Editing a minibinder against the CBM6 domain of xylanase A

An isoleucine on a surface strand offers a hydrophobic foothold in a largely polar site, close to a patch of acidic residues. The site belongs to our target, the CBM6 domain of endo-1,4-beta-xylanase A from Thermoclostridium stercorarium. All structures and binding outcomes here come from computation, and none is measured.

Target sequence: SNIQAEDYDSSYGPNLQIFSLPGGGSAIGYIENGYSTTYKNIDFGDGATSVTARVATQNATTIQVRLGSPSGTLLGTIYVGSTGSFDTYRDVSATISNTAGVKDIVLVFSGPVNVDWFVFS

Starting minibinder, 91 residues: MFDSFTPEHVRRIYERFKGQFARLKKVHAAYLRGDGGADAQFREQVSAMHARARRYLLRLGLEVPPADLSPDEKYDYAERLMEHVERRLAQ

Here is the predicted structure of the unmutated complex.
């Protein structure tokens, strides 16, 4: 099921903010290079090989998906092209290393991007 | 209010919300000053904190505040919640 980006257990980012969206739900934003969000106890079940994130950004950027900590094993990288604005959301997908069971996941950001939710499949 | 919180609840709530509330306080101050754009920013951020708090308190099995509070009421709740957990941690 979808993981709401704002439901992180911890984060690094002095300017990171959570805000409500006009259609309901919330997003995280005001993200800068090196910021991260941590989601504990994500259940991958028998395994997942893909991540999809709903994102908005003015300029191309990346989101790394890491295991356990911001410097942990890199599972995969989501390459986010410009969506035209920070208010225009699109779904983007990436392959990740096959991951099973219950794990802590960290998103590590390389620059500005708004994230509504993400999901492993 | 908040009397049912265990010490573990207090620690987890503080860690989860401390950064969000610190930023919300700044936006609230700007809102009170009448700074341009602060009204919309405050409404968005206080609603996000309220929704997030409701989901987390429910997950912990704790009493949740009503969903349909005004922005000012949501801020009052957030302030009371954070003052409580901060006070408990300082003891």
């Amino acid at each position: 099921s979808n993981i709401q980006a704002e439901d992180y257990d911890s984060s690094y980012g002095p300017n990171l903010q959570i805000f409500s969206l006009p259609g309901g739900g919330s997003a995280i934003g005001y993200i800068e290079n090196g910021y991260s969000t941590t989601y504990k106890n994500i259940d991958f079940g028998d395994g997942a090989t893909s991540v999809t994130a709903r994102v908005a950004t003015q300029n191309a950027t990346t989101i790394q998906v890491r295991l356990g900590s911001p410097s942990g094993t890199l599972l995969g990288t989501i390459y986010v092209g410009s969506t035209g604005s920070f208010d225009t959301y699109r779904d983007v997908s990436a392959t990740i290393s096959n991951t099973a069971g219950v794990k802590d996941i960290v998103l590590v950001f390389s620059g500005p991007v708004n994230v509504d939710w993400f999901v492993f499949s | 209010m908040f009397d049912s919180f265990t010490p573990e609840h207090v620690r987890r709530i503080y860690e989860r919300f401390k950064g969000q509330f610190a930023r919300l306080k700044k936006v609230h101050a700007a809102y009170l000053r009448g700074d341009g754009g602060a009204d919309a920013q405050f409404r968005e951020q206080v609603s996000a904190m309220h929704a997030r708090a409701r989901r987390y308190l429910l997950r912990l099995g704790l009493e949740v505040p009503p969903a349909d509070l005004s922005p000012d009421e949501k801020y009052d709740y957030a302030e009371r919640l954070m003052e409580h957990v901060e006070r408990r941690l300082a003891q």

Two binder helices face the target. From helix 1, R16 pairs with target D9, Q20 rests against the isoleucine, I18, and R23 hydrogen-bonds to the backbone of target L16. From helix 2, E44, Q45 and A48 meet the target strand from Q17 to S20, while R52 and R55 reach the target loop from E6 to Y8. Each round edits the best design so far.

1. Would dropping Q20K+R23S+R52L from the panel mean missing a better binder? No, predicted binding declines, and the starting design stays. The original residues touch target I18 and hydrogen-bond to the backbone of L16, E6 and Y8. The variant cannot be placed reliably on the target, so its contacts are unknown, and no single edit can take the blame.

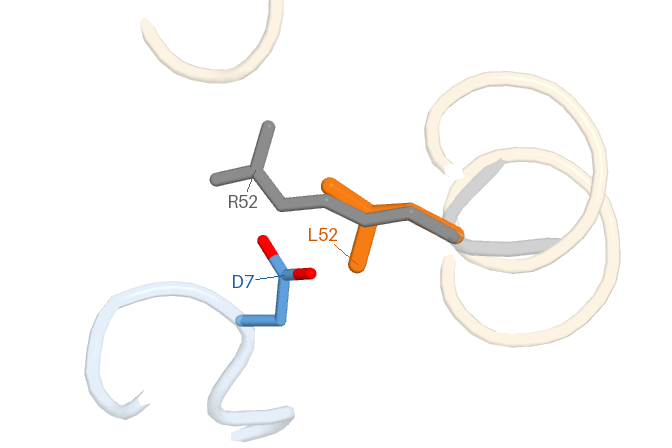
R52L near target D7, with the old binder laid onto the new pose, the old side chain gray, the new one orange and the target residue blue. Dashes in these pictures mark polar contacts in a single prediction; only those that persist from model to model count as bonds in the text.

2. Does E44A leave binding unchanged? No, predicted binding goes up sharply, and the edit is carried forward. Glutamate and alanine at this helix 2 position make the same hydrogen bonds to target S20 through their own backbone. Alanine's preference for helices may help, but the contacts do not explain so large a gain.

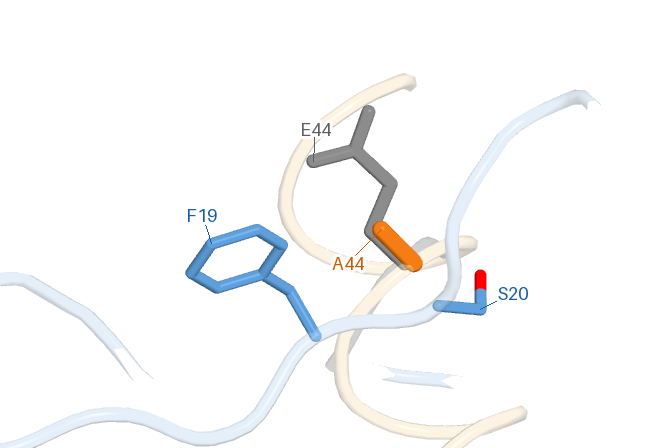
E44A beside target F19 and S20.

3. How does binding shift, if at all, with A48I? It hardly shifts in the prediction, so the edit is set aside. Isoleucine keeps alanine's packing against target I18 and F19 and extends it to S20. Meanwhile, binder A44 loses its backbone-to-backbone bond with S20, and binder R23 moves from target L16 to P14. The gains and losses may cancel.

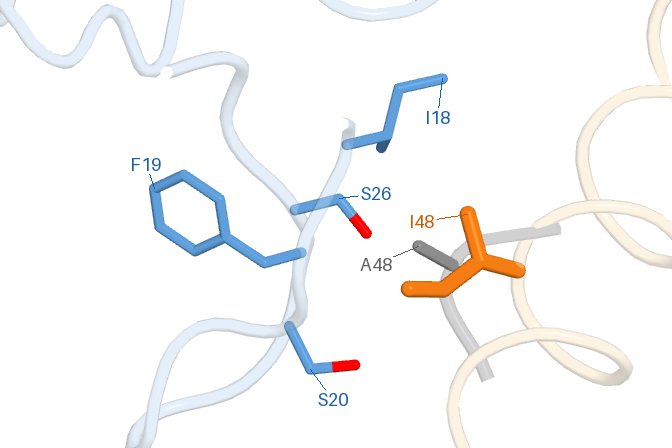
A48I with target I18, F19, S20 and S26.

4. Would skipping A44E+A48I+R59K mean missing a better binder? Yes, it is predicted to bind better and becomes the best design so far. The restored E44 lies against target S20 and bonds to its backbone, while I48 covers target I18 and F19. Binder R59 only grazes target D9, and K59 has no stable contact here. Since A48I alone changes little and A44E reverses a gain, the benefit may come from R59K or from the combination; this round cannot separate them.

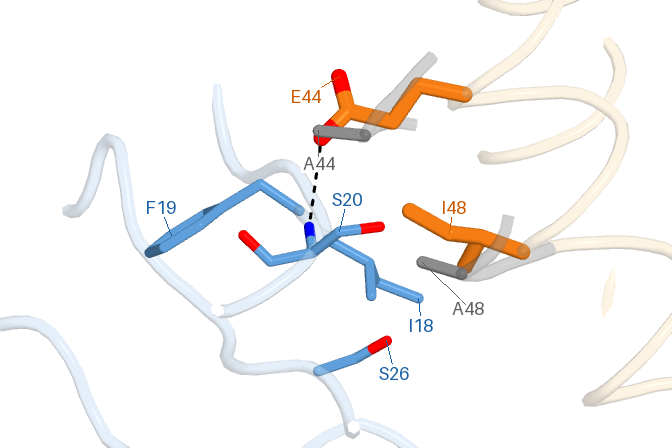
A48I and A44E with target I18, F19, S20 and S26.

5. Does R16H leave binding unchanged? No, modelled binding falls steeply, and R16 stays. On helix 1, arginine forms salt bridges with target D7 and D9 and bonds to the backbone of D7 and Y8. Histidine still touches all three residues but forms neither bridge. Binder R12 and Y56 pick up D9 without rescuing the design, which suggests that a rigid ring fits poorly here.

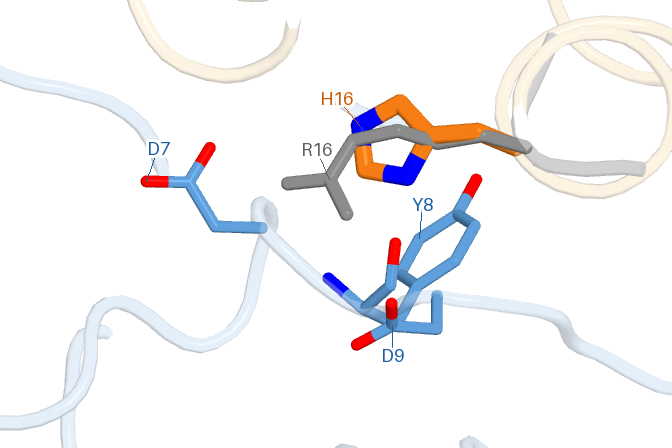
R16H facing target D7, Y8 and D9.

6. Which way, if any, does binding move with E44H? It moves far downward in the prediction, so E44 remains. Histidine only brushes target S20, giving up glutamate's packing and its hydrogen bond to that backbone. Binder I48 also loses its contact with target I18, so the ring may disturb how helix 2 sits on the strand.

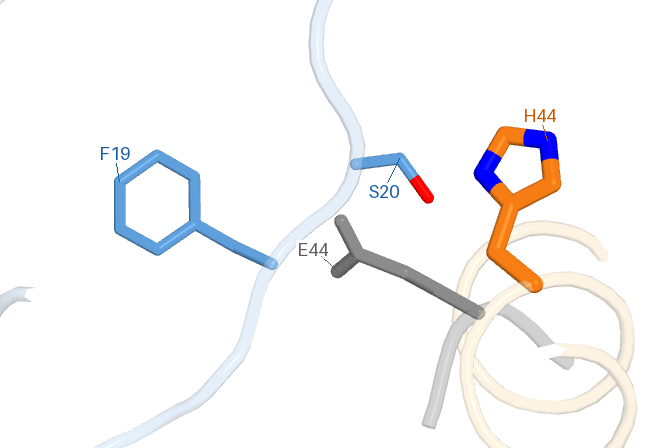
E44H beside target F19 and S20.

7. Would leaving out E44M cost us a better binder? No, computed binding declines, and the edit is dropped. Methionine still lies against target S20 but lacks the hydrogen bond to its backbone. Both alanine and glutamate allow a bond to that backbone, while histidine and methionine do not, so preserving it may matter more than adding bulk.

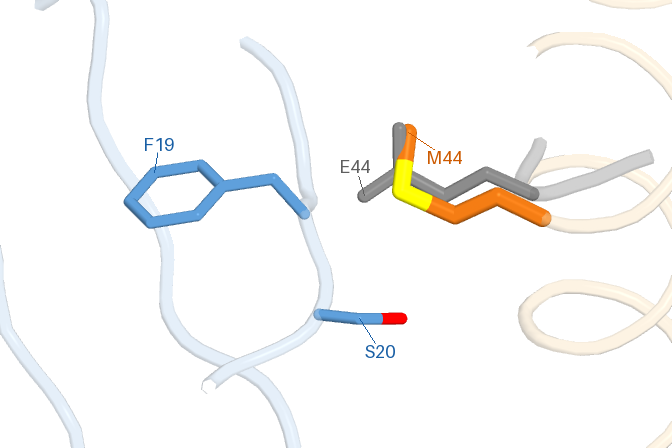
E44M beside target F19 and S20.

8. Is binding unchanged by R23F? No, predicted binding rises slightly, and F23 is carried forward. Arginine at this helix 1 position bonds to the backbone of target P14 and L16 and leans on Q17. Phenylalanine keeps only the Q17 packing. Those hydrogen bonds apparently add little, perhaps because they must compete with water and pin down a flexible side chain.

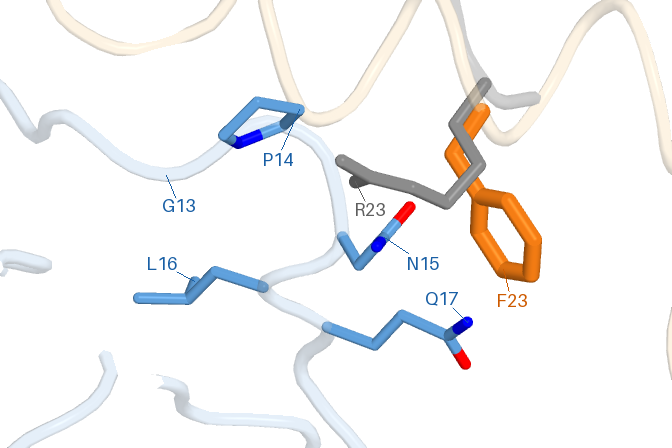
R23F with target G13, P14, N15, L16 and Q17.

9. How does binding shift, if at all, with R16Y? It shifts sharply downward in the model, and the edit is discarded. Tyrosine keeps a bond to the target D7 backbone and contact with D9, but loses both salt bridges and the bonds to the Y8 and D9 backbones. Binder F23 also comes away from target Q17. As with histidine, a ring seems hard to accommodate.

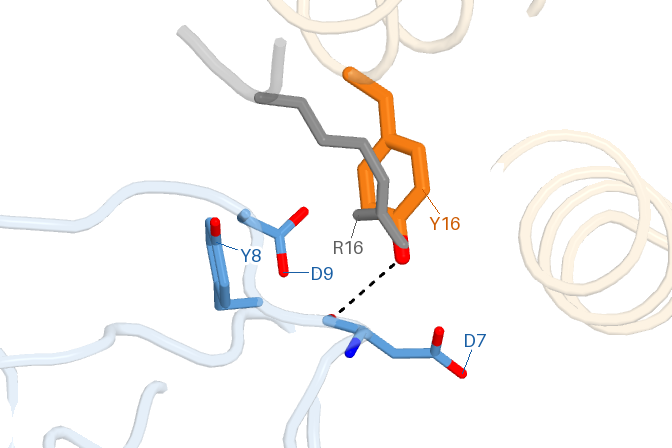
R16Y facing target D7, Y8 and D9.

10. Would dropping R16A mean missing a better binder? Yes, it is predicted to bind better, so it joins the best design so far. Alanine gives up the salt bridges but keeps the packing and backbone-to-backbone bond with target D9. Binder R12 now pairs with D9, Y56 hydrogen-bonds to it, and Q20 meets target I18. A small residue probably lets helix 1 settle while others serve the aspartate. Lost charge alone therefore cannot explain why the rings fare badly.

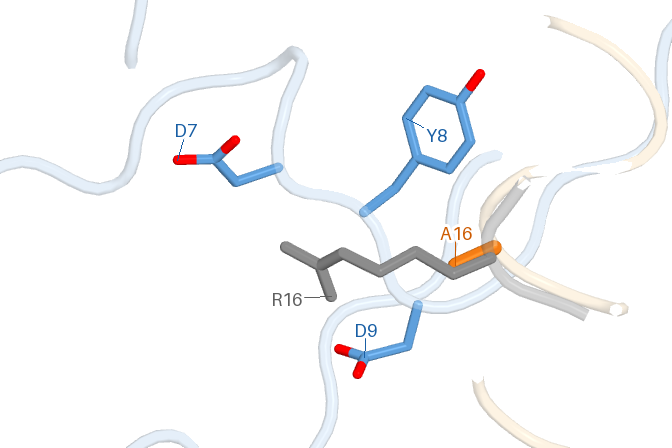
R16A facing target D7, Y8 and D9.

11. Does Y56K leave binding unchanged? No, predicted binding goes down, and Y56 stays. This helix 2 tyrosine both lies against target D9 and hydrogen-bonds to it. Lysine substitutes a salt bridge and a bond to the target D7 backbone, but binder K59 loses the bridge it has by now formed with D9. Another positive charge may simply compete for the same aspartate.

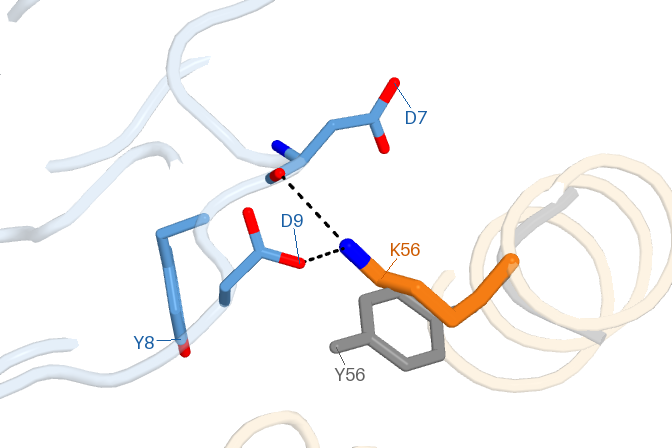
Y56K near target D7, Y8 and D9.

12. What shift, if any, comes with R12D+Q45Y+I48N? Computed binding shifts downward, and none of the edits is kept. Binder position 12 switches its salt bridge from target D9 to K40, and position 45 trades a bond to the target I18 backbone for one to Q17. N48 bonds to target S20 and S26 instead of covering I18 and F19. Losing that hydrophobic cover is a plausible cost, but the edits are not tested separately.

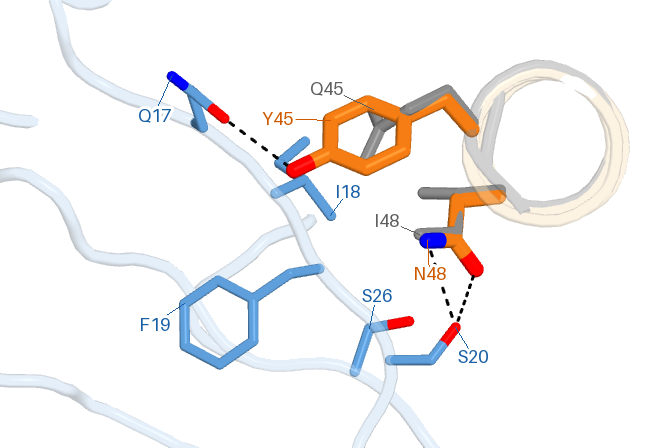
I48N and Q45Y with target Q17, I18, F19, S20 and S26.

13. Would passing over R52K mean missing a better binder? No, predicted binding weakens, so R52 remains. Lysine preserves the bonds to the backbone of target E6 and Y8, but rests against E6 and D7 instead of Y8 and I18. Charge alone seems insufficient: arginine's longer reach and flat tip may let it span the loop and the strand.

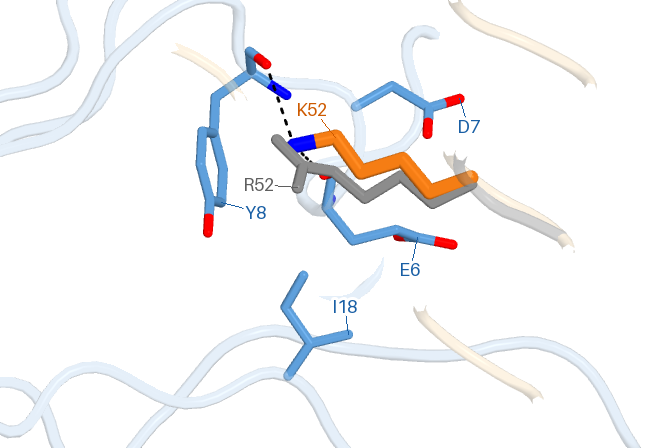
R52K among target E6, D7, Y8 and I18.

14. Does binding stay the same with L60E? No, it goes down in the model, and L60 is retained. Neither residue at this helix 2 position makes lasting contact with the target. However, binder R12 loses its bridge to target D9, and Y56 its packing there. The effect looks indirect, with the new acid perhaps distracting nearby positive side chains.

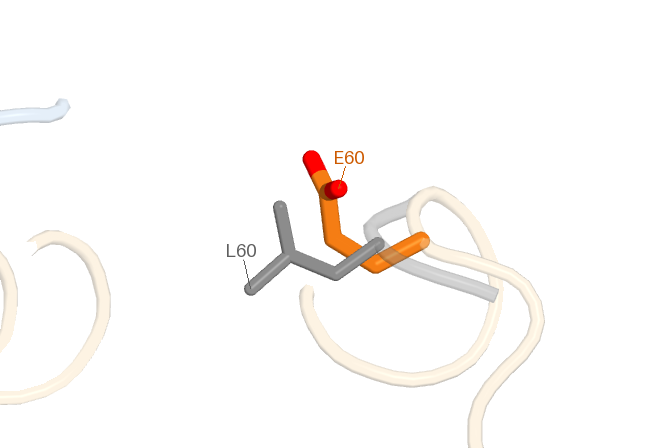
L60E, with no target residue close enough to be drawn.

15. How does binding shift, if at all, with F23H? It is predicted to stay about level, so F23 remains. Histidine lies against target Q17 as phenylalanine does and adds a hydrogen bond to it. That bond brings no evident benefit, possibly because water satisfies the glutamine just as well.

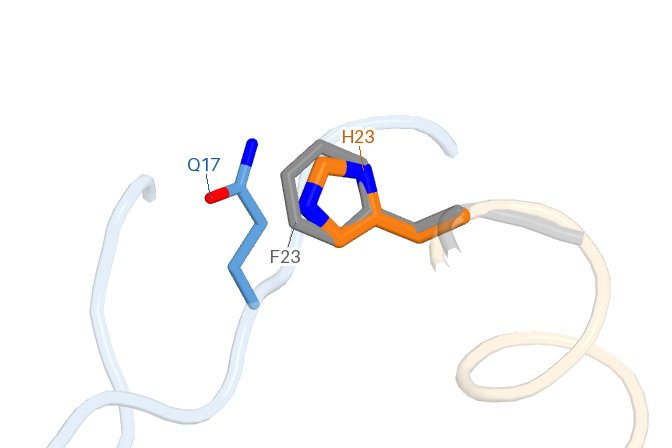
F23H beside target Q17.

16. Would omitting R12S cost us a better binder? No, expected binding is about the same, and R12 stays. Serine on helix 1 scarcely reaches target D9, so the salt bridge disappears. Binder A16, Y56 and K59 still attend to D9, which may make this bridge dispensable. Its loss alone is therefore unlikely to explain round 14.

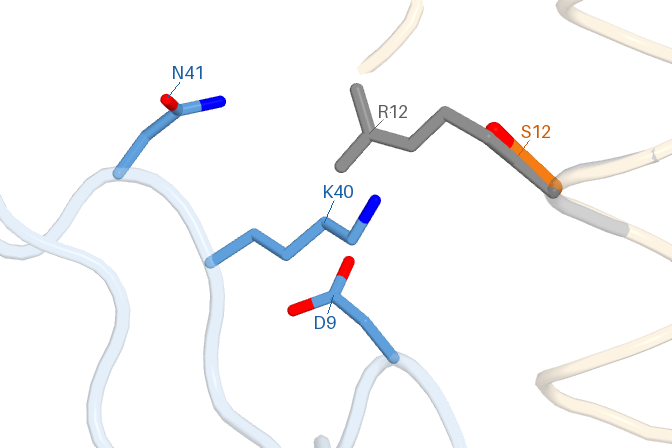
R12S near target D9, K40 and N41.

17. Does R52V leave binding unchanged? No, predicted binding drops, and the edit is not kept. Short, branched valine only skims target E6 and D7, losing arginine's bonds to the loop backbone and its packing against Y8 and I18. Together with lysine's result, this suggests that the position needs arginine's length and shape.

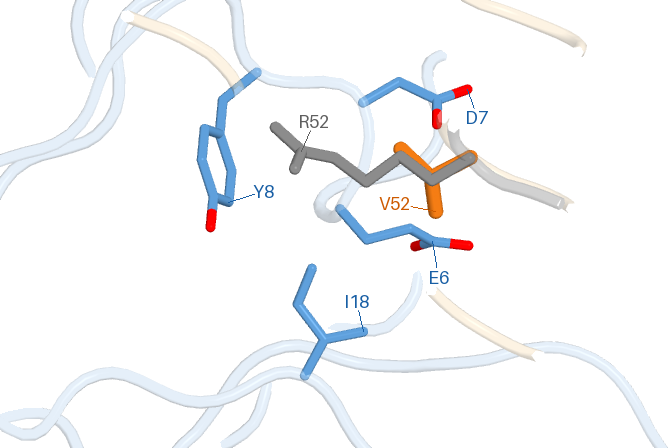
R52V among target E6, D7, Y8 and I18.

18. Which way, if any, does R55K move binding? Modelled binding barely moves, and R55 stays. Lysine keeps the salt bridges with target E6 and D7 and adds packing against D7. Unlike position 52, one helical turn away, this position seems content with either positive side chain.

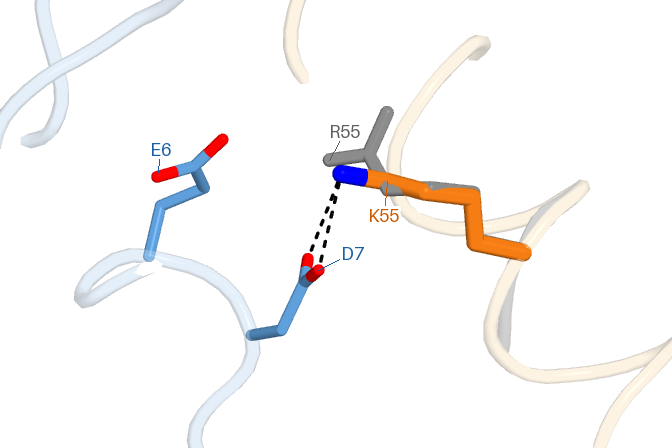
R55K facing target E6 and D7.

19. Would dropping F23T mean missing a better binder? No, it is predicted to bind about as well, and F23 is retained. Threonine rests against target Q17 just as the ring does, so aromatic character appears unnecessary. Binder E44 loses a hydrogen bond to target S20, as it also does in rounds 15 and 16 without evident cost.

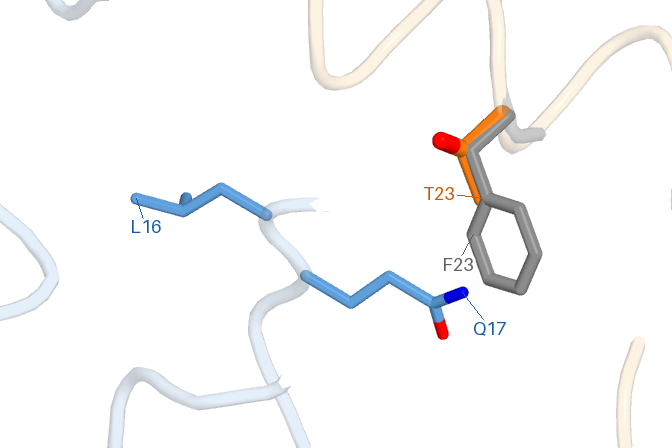
F23T beside target L16 and Q17.

The best design overall comes from round 10 and differs from the start by R16A+R23F+A48I+R59K. It is predicted to bind far better than the start, and its interface is modelled with confidence.

Final sequence: MFDSFTPEHVRRIYEAFKGQFAFLKKVHAAYLRGDGGADAQFREQVSIMHARARRYLLKLGLEVPPADLSPDEKYDYAERLMEHVERRLAQ

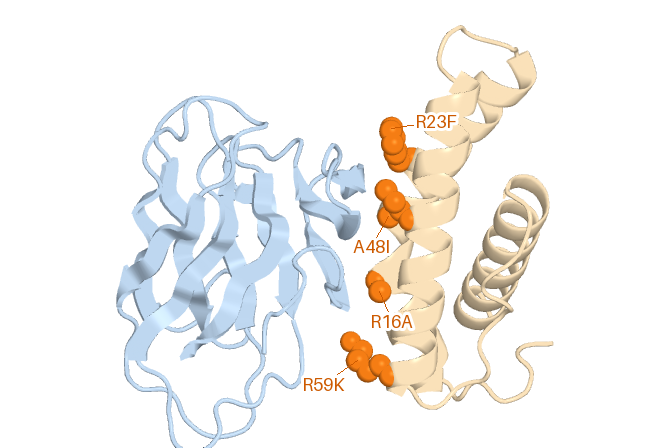
The final complex, with the target pale blue, the binder pale orange and the side chains that differ from the start shown as orange spheres.

At the target's acidic patch, the predictions favor a small residue at binder position 16, with its backbone bonded to target D9. Around that aspartate, tyrosine suits position 56, and K59 supplies a salt bridge whose separate worth is untested. Arginine is preferred at 52, where it links the target's loop backbone to I18, while either arginine or lysine at 55 serves target E6 and D7.

Along the target strand, the favored designs place alanine or isoleucine at binder position 48 against I18 and F19, keep glutamine at 45, and use alanine or glutamate at 44 to hold the S20 backbone. Binder positions 12 and 23 are more forgiving. The predictions argue against rings at 16, histidine or methionine at 44, shorter side chains at 52, lysine at 56 and glutamate at 60. They appear to reward a close fit more than extra salt bridges or hydrogen bonds.